Interviewer: Which surface of the target does this antibody Fv cover?

Designer: A mostly loop-built face of the RutC family protein YoaB, with both greasy and charged patches. Every structure and binding outcome here is computed, not measured.

Interviewer: The target sequence is: MPITRLGTDANPNMASAVVHNGILTTMGVIDVTKDANLEQQAQNILDKIDALLKEGGTDKSKLLTANIWLKDIGRDFAPFNTVWQKWILPDNKPIRACVEANLAFPQLLVEIQVTAAVE

The starting binder, our first template, numbered sequentially along each chain, is: VH: EVKLEESGGGLVQPGGSMKLSCVASGFTVSNAAMNWVRQSPEKGLDWVAEIFTTGDKIVTHYAESVKGRFTISRDDSKNSVYLQMNNLRPEDTGIYYCTPEKSYKIYWGQGTLVTVSA VL: DVVMTQTPLSLPVSLGDQASISCRSSQSFLYGFIDEAIHWFLQKPGQSPKLLIYKASERFSGVPERFSGSGSGTDFTLKISRVEAEDLGVYFCSQSVGEARTFGGGTKLEIK

In silico complex, binder last:
């Protein structure tokens, strides 16, 4: 079964997404903007995920899983969920894990990785 | 409308000190990533320092060439950002710009000239 | 620090020509989809730099449609579809991903 890789030239250390056996898996997606609050970072990340899904031949109606890492879950779980709920499709919700973690740069408040079915 | 009013530049001897100011209007400095960037013929555009708030923390970063000598600060009540420059060297000579990042955009003031010369 | 490499360093054109300027970021510090950290500026003689493009491809208010930004990952391009006299000056790209904001060395757009 062939593996399709997206964005292989964008980063020497990783691809942006891979497609294998009918499943697209994204990298951990971030927003590096230093003046963005949690809601702005989350929305930008979700917009990037929409673009990656489209490039891979799918969309958020086919989401399977989501992993969310928050820098401060106590502060940011509720505002994250507000952005998330507006973005997902009520009839096509993915399964989700949301946890706390330190992230690669000091400005990062959230990182999101998803998988989706590719038909 | 974003406006930036820089001041405090001038002539100073090596080893001297100087404080630059940037007064902002049209946005709140605590909600932006405030930056100083300098320009000289020898170095081109050369980032100096930043200050921003992320989550509940204030973060500052400095170019290696100025670390320990320069201090960026902000006064939210005056909507202003400062650059305290100590132990100035001739290579610190240049035009210093206040360059905030807000809503993905980067703005530039008109600059204030700092000349470090014996 | 992320190194931004701009090419060409000098771009002589005739008025009305298309111009293309390349900016490449070093590979050691980048995550994919960092477009929000990528900006283009124009510095006209005697002036401070002015924002042209933000988020790699979004024109700032008042920037003519003849300017377009494109690219992703490590390779970014600014194009001017028909160069006008007011477009002459030095163009810079920049990134603001990590601790240091870094700039390309500049591209001087000038008349042949």
């Amino acid at each position: 079964m062939p593996i399709t890789r997206l964005g292989t030239d964008a980063n020497p250390n990783m691809a942006s997404a891979v497609v294998h056996n009918g499943i697209l898996t994204t990298m951990g997606v971030i927003d590096v903007t230093k003046d963005a609050n949690l809601e702005q970072q989350a929305q930008n990340i979700l917009d990037k995920i929409d673009a990656l899904l489209k490039e891979g031949g799918t969309d958020k109606s086919k989401l399977l899983t989501a992993n969310i890492w928050l820098k401060d879950i106590g502060r940011d779980f509720a505002p994250f969920n507000t952005v998330w709920q507006k973005w997902i499709l009520p009839d096509n919700k993915p399964i989700r894990a949301c946890v706390e973690a330190n992230l690669a740069f000091p400005q990062l408040l959230v990182e999101i990785q998803v998988t989706a079915a590719v038909e | 409308e974003v406006k930036l009013e820089e001041s405090g530049g001038g002539l100073v001897q090596p080893g001297g000190s100087m404080k630059l100011s940037c007064v902002a209007s049209g946005f709140t400095v605590s909600n932006a990533a405030m930056n100083w960037v300098r320009q000289s013929p020898e170095k081109g555009l050369d980032w100096v320092a930043e200050i921003f708030t992320t989550g509940d923390k204030i973060v500052t970063h400095y170019a290696e060439s100025v670390k320990g000598r320069f201090t960026i600060s902000r006064d939210d009540s005056k909507n202003s950002v400062y650059l305290q420059m100590n132990n100035l060297r001739p290579e610190d000579t240049g035009i210093y710009y206040c360059t905030p990042e807000k809503s993905y955009k980067i703005y530039w003031g008109q600059g204030t000239l700092v000349t470090v010369s014996a | 620090d992320v190194v931004m490499t701009q090419t060409p360093l000098s771009l002589p054109v005739s008025l009305g020509d298309q111009a293309s300027i390349s900016c490449r970021s070093s590979q050691s510090f980048l995550y994919g989809f960092i477009d929000e950290a990528i900006h283009w500026f124009l510095q006209k003689p005697g002036q401070s730099p002015k924002l042209l493009i933000y988020k790699a491809s979004e024109r700032f208010s008042g920037v003519p449609e003849r300017f377009s930004g494109s690219g992703s990952g490590t390779d970014f391009t600014l194009k001017i579809s028909r160069v006008e006299a007011e477009d002459l000056g030095v163009y810079f790209c920049s990134q603001s991903v990590g601790e240091a904001r870094t700039f390309g060395g500049g591209t001087k757009l000038e008349i042949k």

Say we make heavy-chain F52→Y and light-chain F33→L. F52 rests against target K34 and Q107, F33 against target M27, K48 and L52. Gain, loss, or no real change?

Designer: No real change is predicted. Both replacements keep those contacts, so light-chain 33 apparently needs no ring. The template stays.

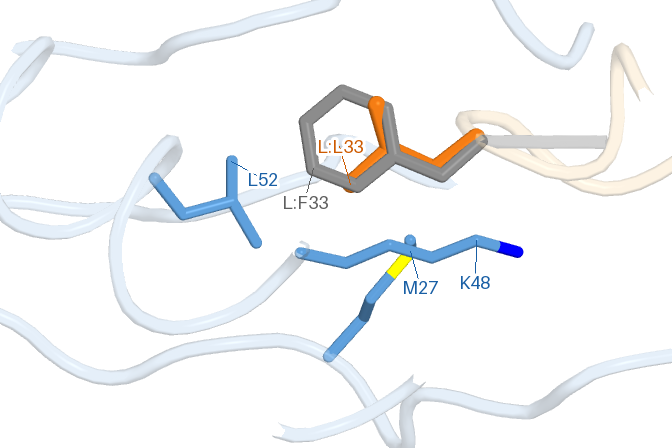
Light-chain F33→L beside target M27, K48 and L52, with the old side chain gray, the new one orange and the target blue. Only one of the repeated predictions is pictured each time, with dashes for its possible hydrogen bonds; the text follows the consensus of the predictions, so the two can differ.

Interviewer: Would you expect light-chain F33→E with heavy-chain G55→W to destabilise the complex? G55 just grazes target R75 and L109.

Designer: Yes, it is likely destabilised. W55 reaches target K71 and D72, but E33 loses its packing, and heavy-chain T54 its hydrogen bond to target Q107. A carboxylate probably suits the greasy patch poorly, though the tryptophan may contribute.

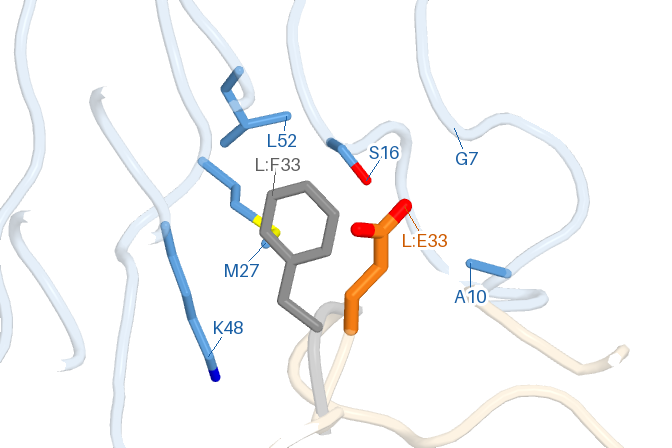
Light-chain F33→E with target M27, K48 and L52.

Interviewer: Is heavy-chain T54→R and E101→N with light-chain G98→Y a gain-of-binding variant? T54 hydrogen-bonds to target Q107, E101 lies near target D35, and G98's backbone bonds to target K34.

Designer: No, predicted binding falls sharply. No reliable docked arrangement emerges, so contacts cannot explain it. Crowding from the larger residues at 54 and 98 is one possibility.

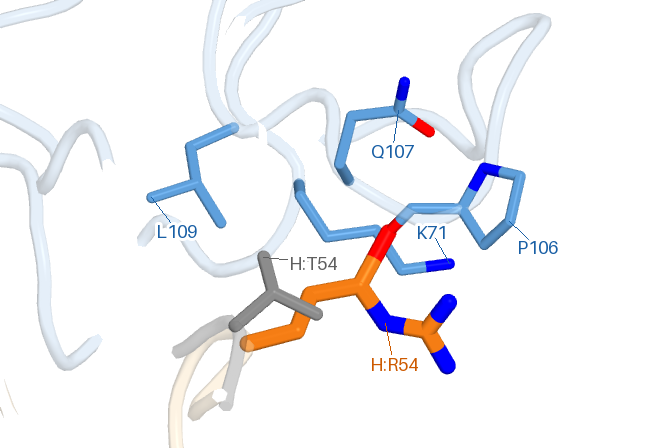
Heavy-chain T54→R with target P106, Q107 and L109.

Interviewer: Do heavy-chain F52→I and E101→L with light-chain E36→G make a weaker binder? E36 salt-bridges target K48 and touches target D31 and V32.

Designer: Yes, much weaker in the model. G36 holds no stable contact, I52 only brushes target Q107, and L101 hardly meets target D35. Losing the salt bridge and the ring's packing plausibly outweighs removing like-charge pairings.

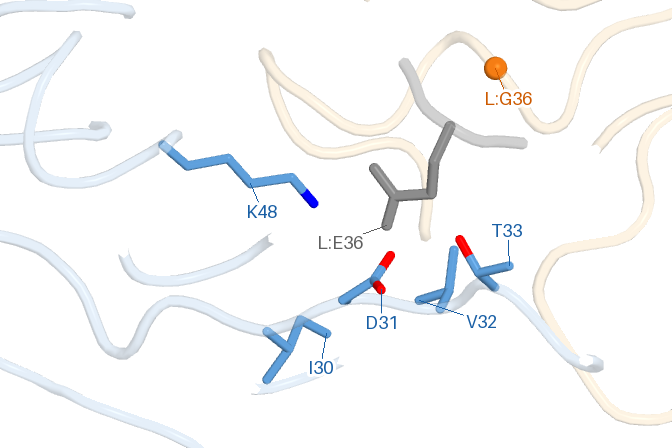
Light-chain E36→G with target D31, V32 and K48.

Interviewer: Does the variant with heavy-chain E101→K and light-chain G32→M lose affinity? G32 skims target A10, N11, M14 and M27.

Designer: Yes, a large loss is predicted. K101 forms no salt bridge with target D35, and M32 finds little to hold. Light-chain L30 and Y31 also lose contacts, suggesting that their loop needs glycine's small size or flexibility.

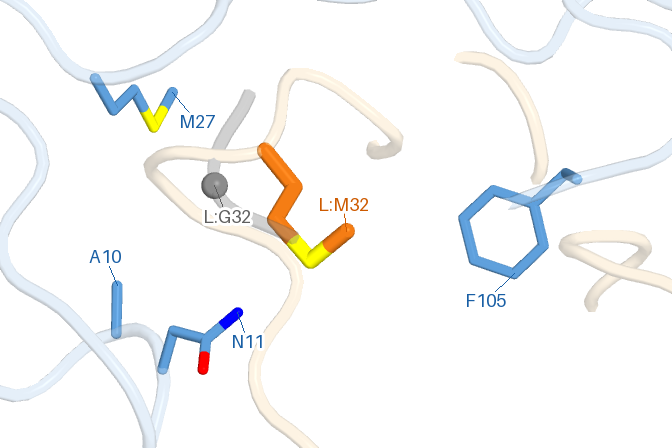
Light-chain G32→M with target A10, N11 and M27.

Interviewer: Say we combine heavy-chain F52→L and T54→V with light-chain Y31→V. Y31 lies against target M14, I30, A104 and F105. What happens to binding?

Designer: A predicted gain, making this the template. L52 keeps target K34, V54 packs against target P106 and Q107, and V31 keeps only target F105. Heavy-chain H61 now meets target P106, and heavy-chain K102 salt-bridges target D35. Smaller side chains may let the binder settle differently, but no single change can take the credit.

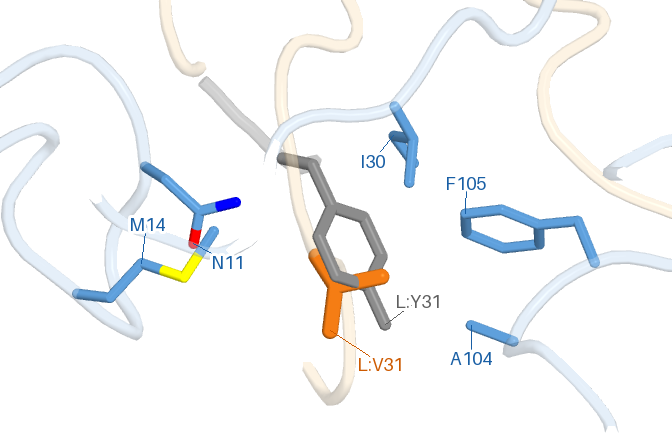
Light-chain Y31→V with target M14, I30, A104 and F105.

Interviewer: Would heavy-chain Y104→F with light-chain L30→F, I34→V and V97→L destabilise that complex? Y104 hydrogen-bonds to target T33 and N44, L30 grazes target N11 and N13, I34 has no steady partner, and V97 touches target F105 and Q107.

Designer: No, it is likely stabilised, and all four enter the template. F104 and L97 both reach target V32, F30 rests on target N11, and V34 stays free. Better nonpolar coverage probably compensates for the tyrosine's lost hydrogen bonds.

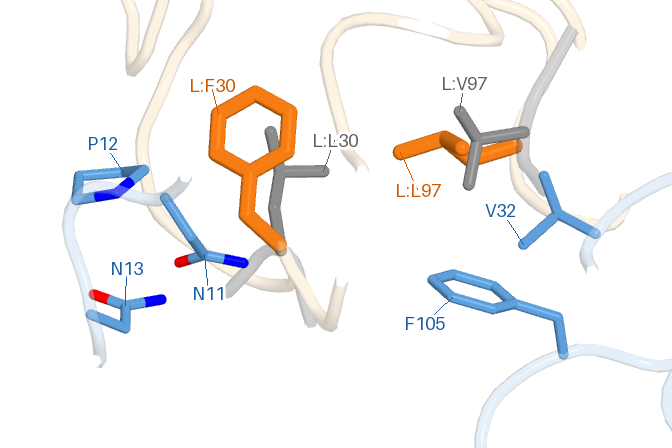
Light-chain V97→L and L30→F with target N11, V32 and F105.

Interviewer: Should light-chain F33→Y with R101→M count as a gain of binding? F33 now touches target M27 and K48, while R101 makes no lasting contact.

Designer: No, it is predicted to be neutral, so the template stands. Y33 keeps both partners and M101 stays off the target. The added hydroxyl seems to offer nothing.

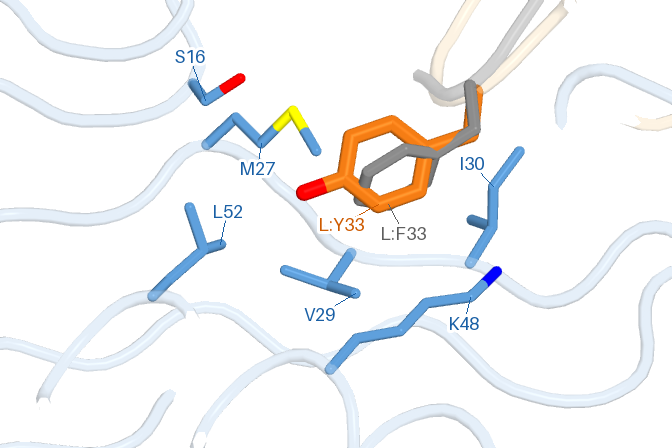
Light-chain F33→Y with target M27 and K48.

Interviewer: What about light-chain F33→W with heavy-chain V54→F, where the valine touches target Q107 and L109? Is that a weaker binder?

Designer: Yes, far weaker by prediction. F54 spreads over target P106 through L109, while W33 leaves target M27 and K48 for M14, I30 and F105, and light-chain V31 loses that F105 contact. The larger rings may gain surface by displacing their neighbours.

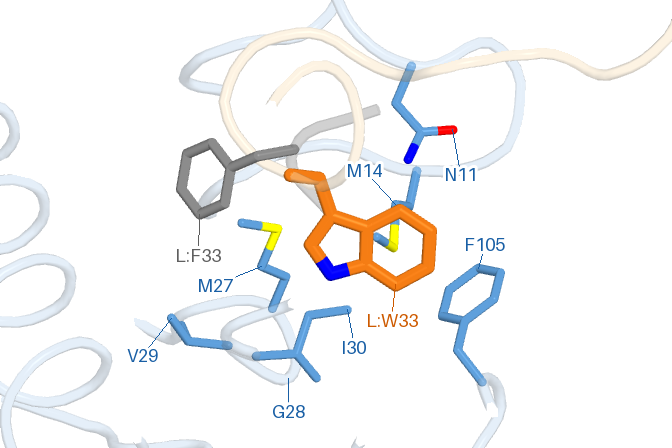
Light-chain F33→W with target M14, M27, I30 and F105.

Interviewer: Does light-chain F33→Y with L97→G lose affinity? L97 covers target V32 and F105, with a backbone bond to target Q107.

Designer: Yes, predicted affinity drops. G97 scarcely reaches the target, and Y33 shifts to target L52, hydrogen-bonding to target E55. Since the tyrosine was tolerated earlier, losing leucine's packing is the likelier cause.

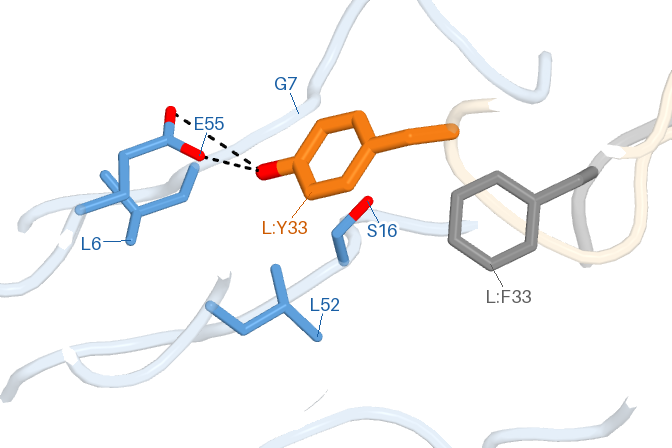
Light-chain F33→Y, with the old binder laid onto the new pose, beside target L52 and E55.

Interviewer: Say we make heavy-chain A33→I with light-chain G32→T, L97→E and G98→N. A33 and G98 both touch target K34, and G32 skims target M27. Gain or loss?

Designer: A large predicted loss, with no trustworthy pose to inspect. Enlarging three small residues and putting a charge against hydrophobic partners could each be responsible.

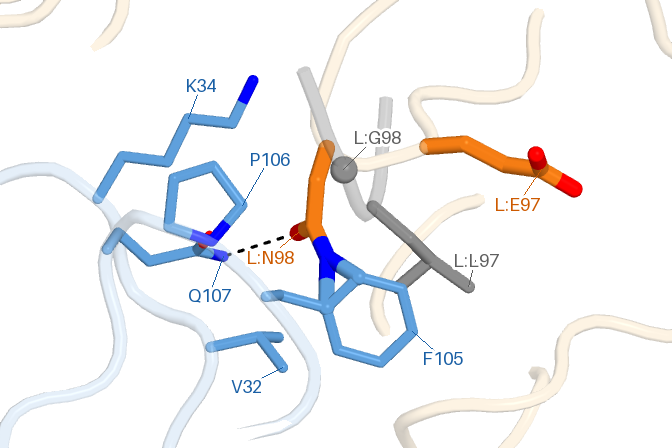
Light-chain G98→N and L97→E with target V32, K34 and F105.

Interviewer: Would you expect heavy-chain F104→L with light-chain V31→Q to destabilise the complex? F104 covers target V32 and T33, and V31 sits against target I30 and F105.

Designer: No, it is likely stabilised, and becomes the template. L104 keeps both partners. Q31 packs against target I30, A104 and F105 and hydrogen-bonds to target E111. Glutamine plausibly suits this mixed site, with carbons for packing and an amide for the acid, though its effect is not isolated.

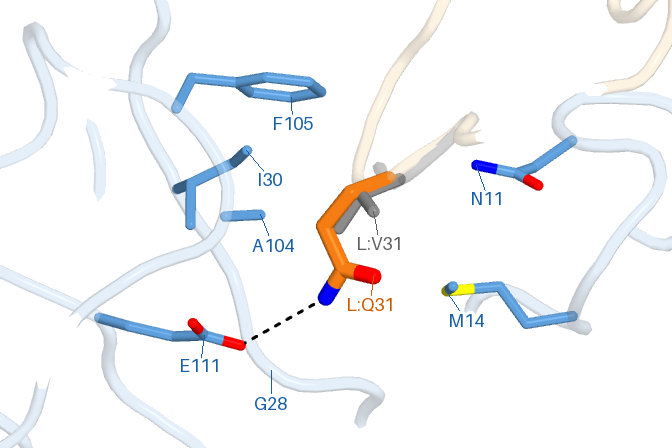
Light-chain V31→Q with target I30, A104, F105 and E111.

Interviewer: Is heavy-chain V54→T and G55→D with light-chain S96→Q a gain-of-binding variant? V54 rests on target P106 and Q107, G55 grazes target R75 and L109, and S96 brushes target K34.

Designer: No, computed binding is far worse. D55 salt-bridges target K71 and R75 but sits near the acidic target D72, and Q96 meets target K34. Meanwhile T54 loosens, and heavy-chain H61 loses target P106. The new salt bridges apparently cannot make up for the disturbed packing.

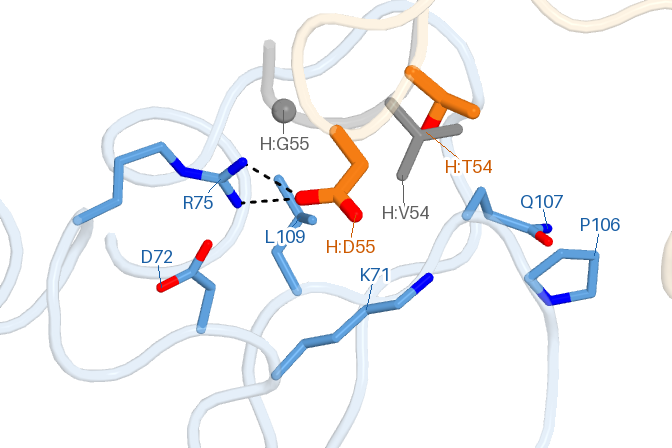
Heavy-chain G55→D and V54→T with target K71, D72, R75, P106 and Q107.

Interviewer: Do light-chain Q31→F and V34→L make a weaker binder? Q31 has the contacts you described, and V34 now touches target N11.

Designer: Yes, it is predicted to be weaker. F31 keeps only target F105, and L34 loses steady contact. Phenylalanine cannot hydrogen-bond to target E111, which probably accounts for part of the drop.

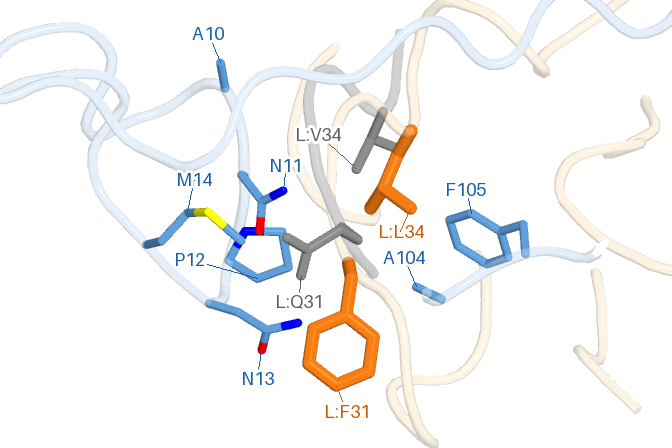
Light-chain Q31→F and V34→L with target N11, A104 and F105.

Interviewer: Which design comes out best overall?

Designer: The current template, with heavy-chain F52→L, T54→V and Y104→L, and light-chain L30→F, Y31→Q, I34→V and V97→L. Its interface is confidently modelled, and its predicted binding is far better than the start's.

Its sequence is: VH: EVKLEESGGGLVQPGGSMKLSCVASGFTVSNAAMNWVRQSPEKGLDWVAEILTVGDKIVTHYAESVKGRFTISRDDSKNSVYLQMNNLRPEDTGIYYCTPEKSLKIYWGQGTLVTVSA VL: DVVMTQTPLSLPVSLGDQASISCRSSQSFFQGFVDEAIHWFLQKPGQSPKLLIYKASERFSGVPERFSGSGSGTDFTLKISRVEAEDLGVYFCSQSLGEARTFGGGTKLEIK

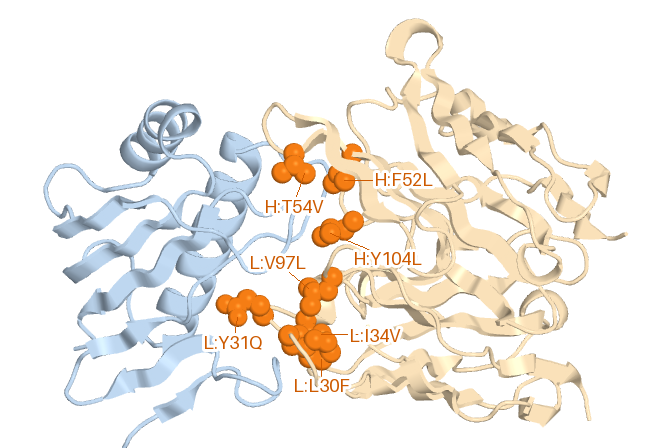
The final complex, with the target pale blue, the binder pale orange and side chains that differ from the start as orange spheres.

Interviewer: So what does this target want from a binder?

Designer: The predictions favor medium-sized nonpolar side chains: light-chain L97 on target V32 and F105, heavy-chain L104 on target V32 and T33, heavy-chain V54 on target P106 and Q107, and heavy-chain L52 on target K34. Light-chain F30 covers target P12, and light-chain 33 accepts phenylalanine, leucine or tyrosine against target M27 and K48.

They also favor well-placed polar partners: light-chain Q31 for target E111, light-chain E36 for target K48, heavy-chain E50 for target K34, and heavy-chain K102 for target D35.

Most changes were judged in groups, so the cautions are tentative. Avoid replacing the glycines at light-chain 32 and 98 or heavy-chain 55, adding bulk at heavy-chain 54, placing tryptophan or glutamate at light-chain 33, or stripping the side chain from light-chain 36 or 97.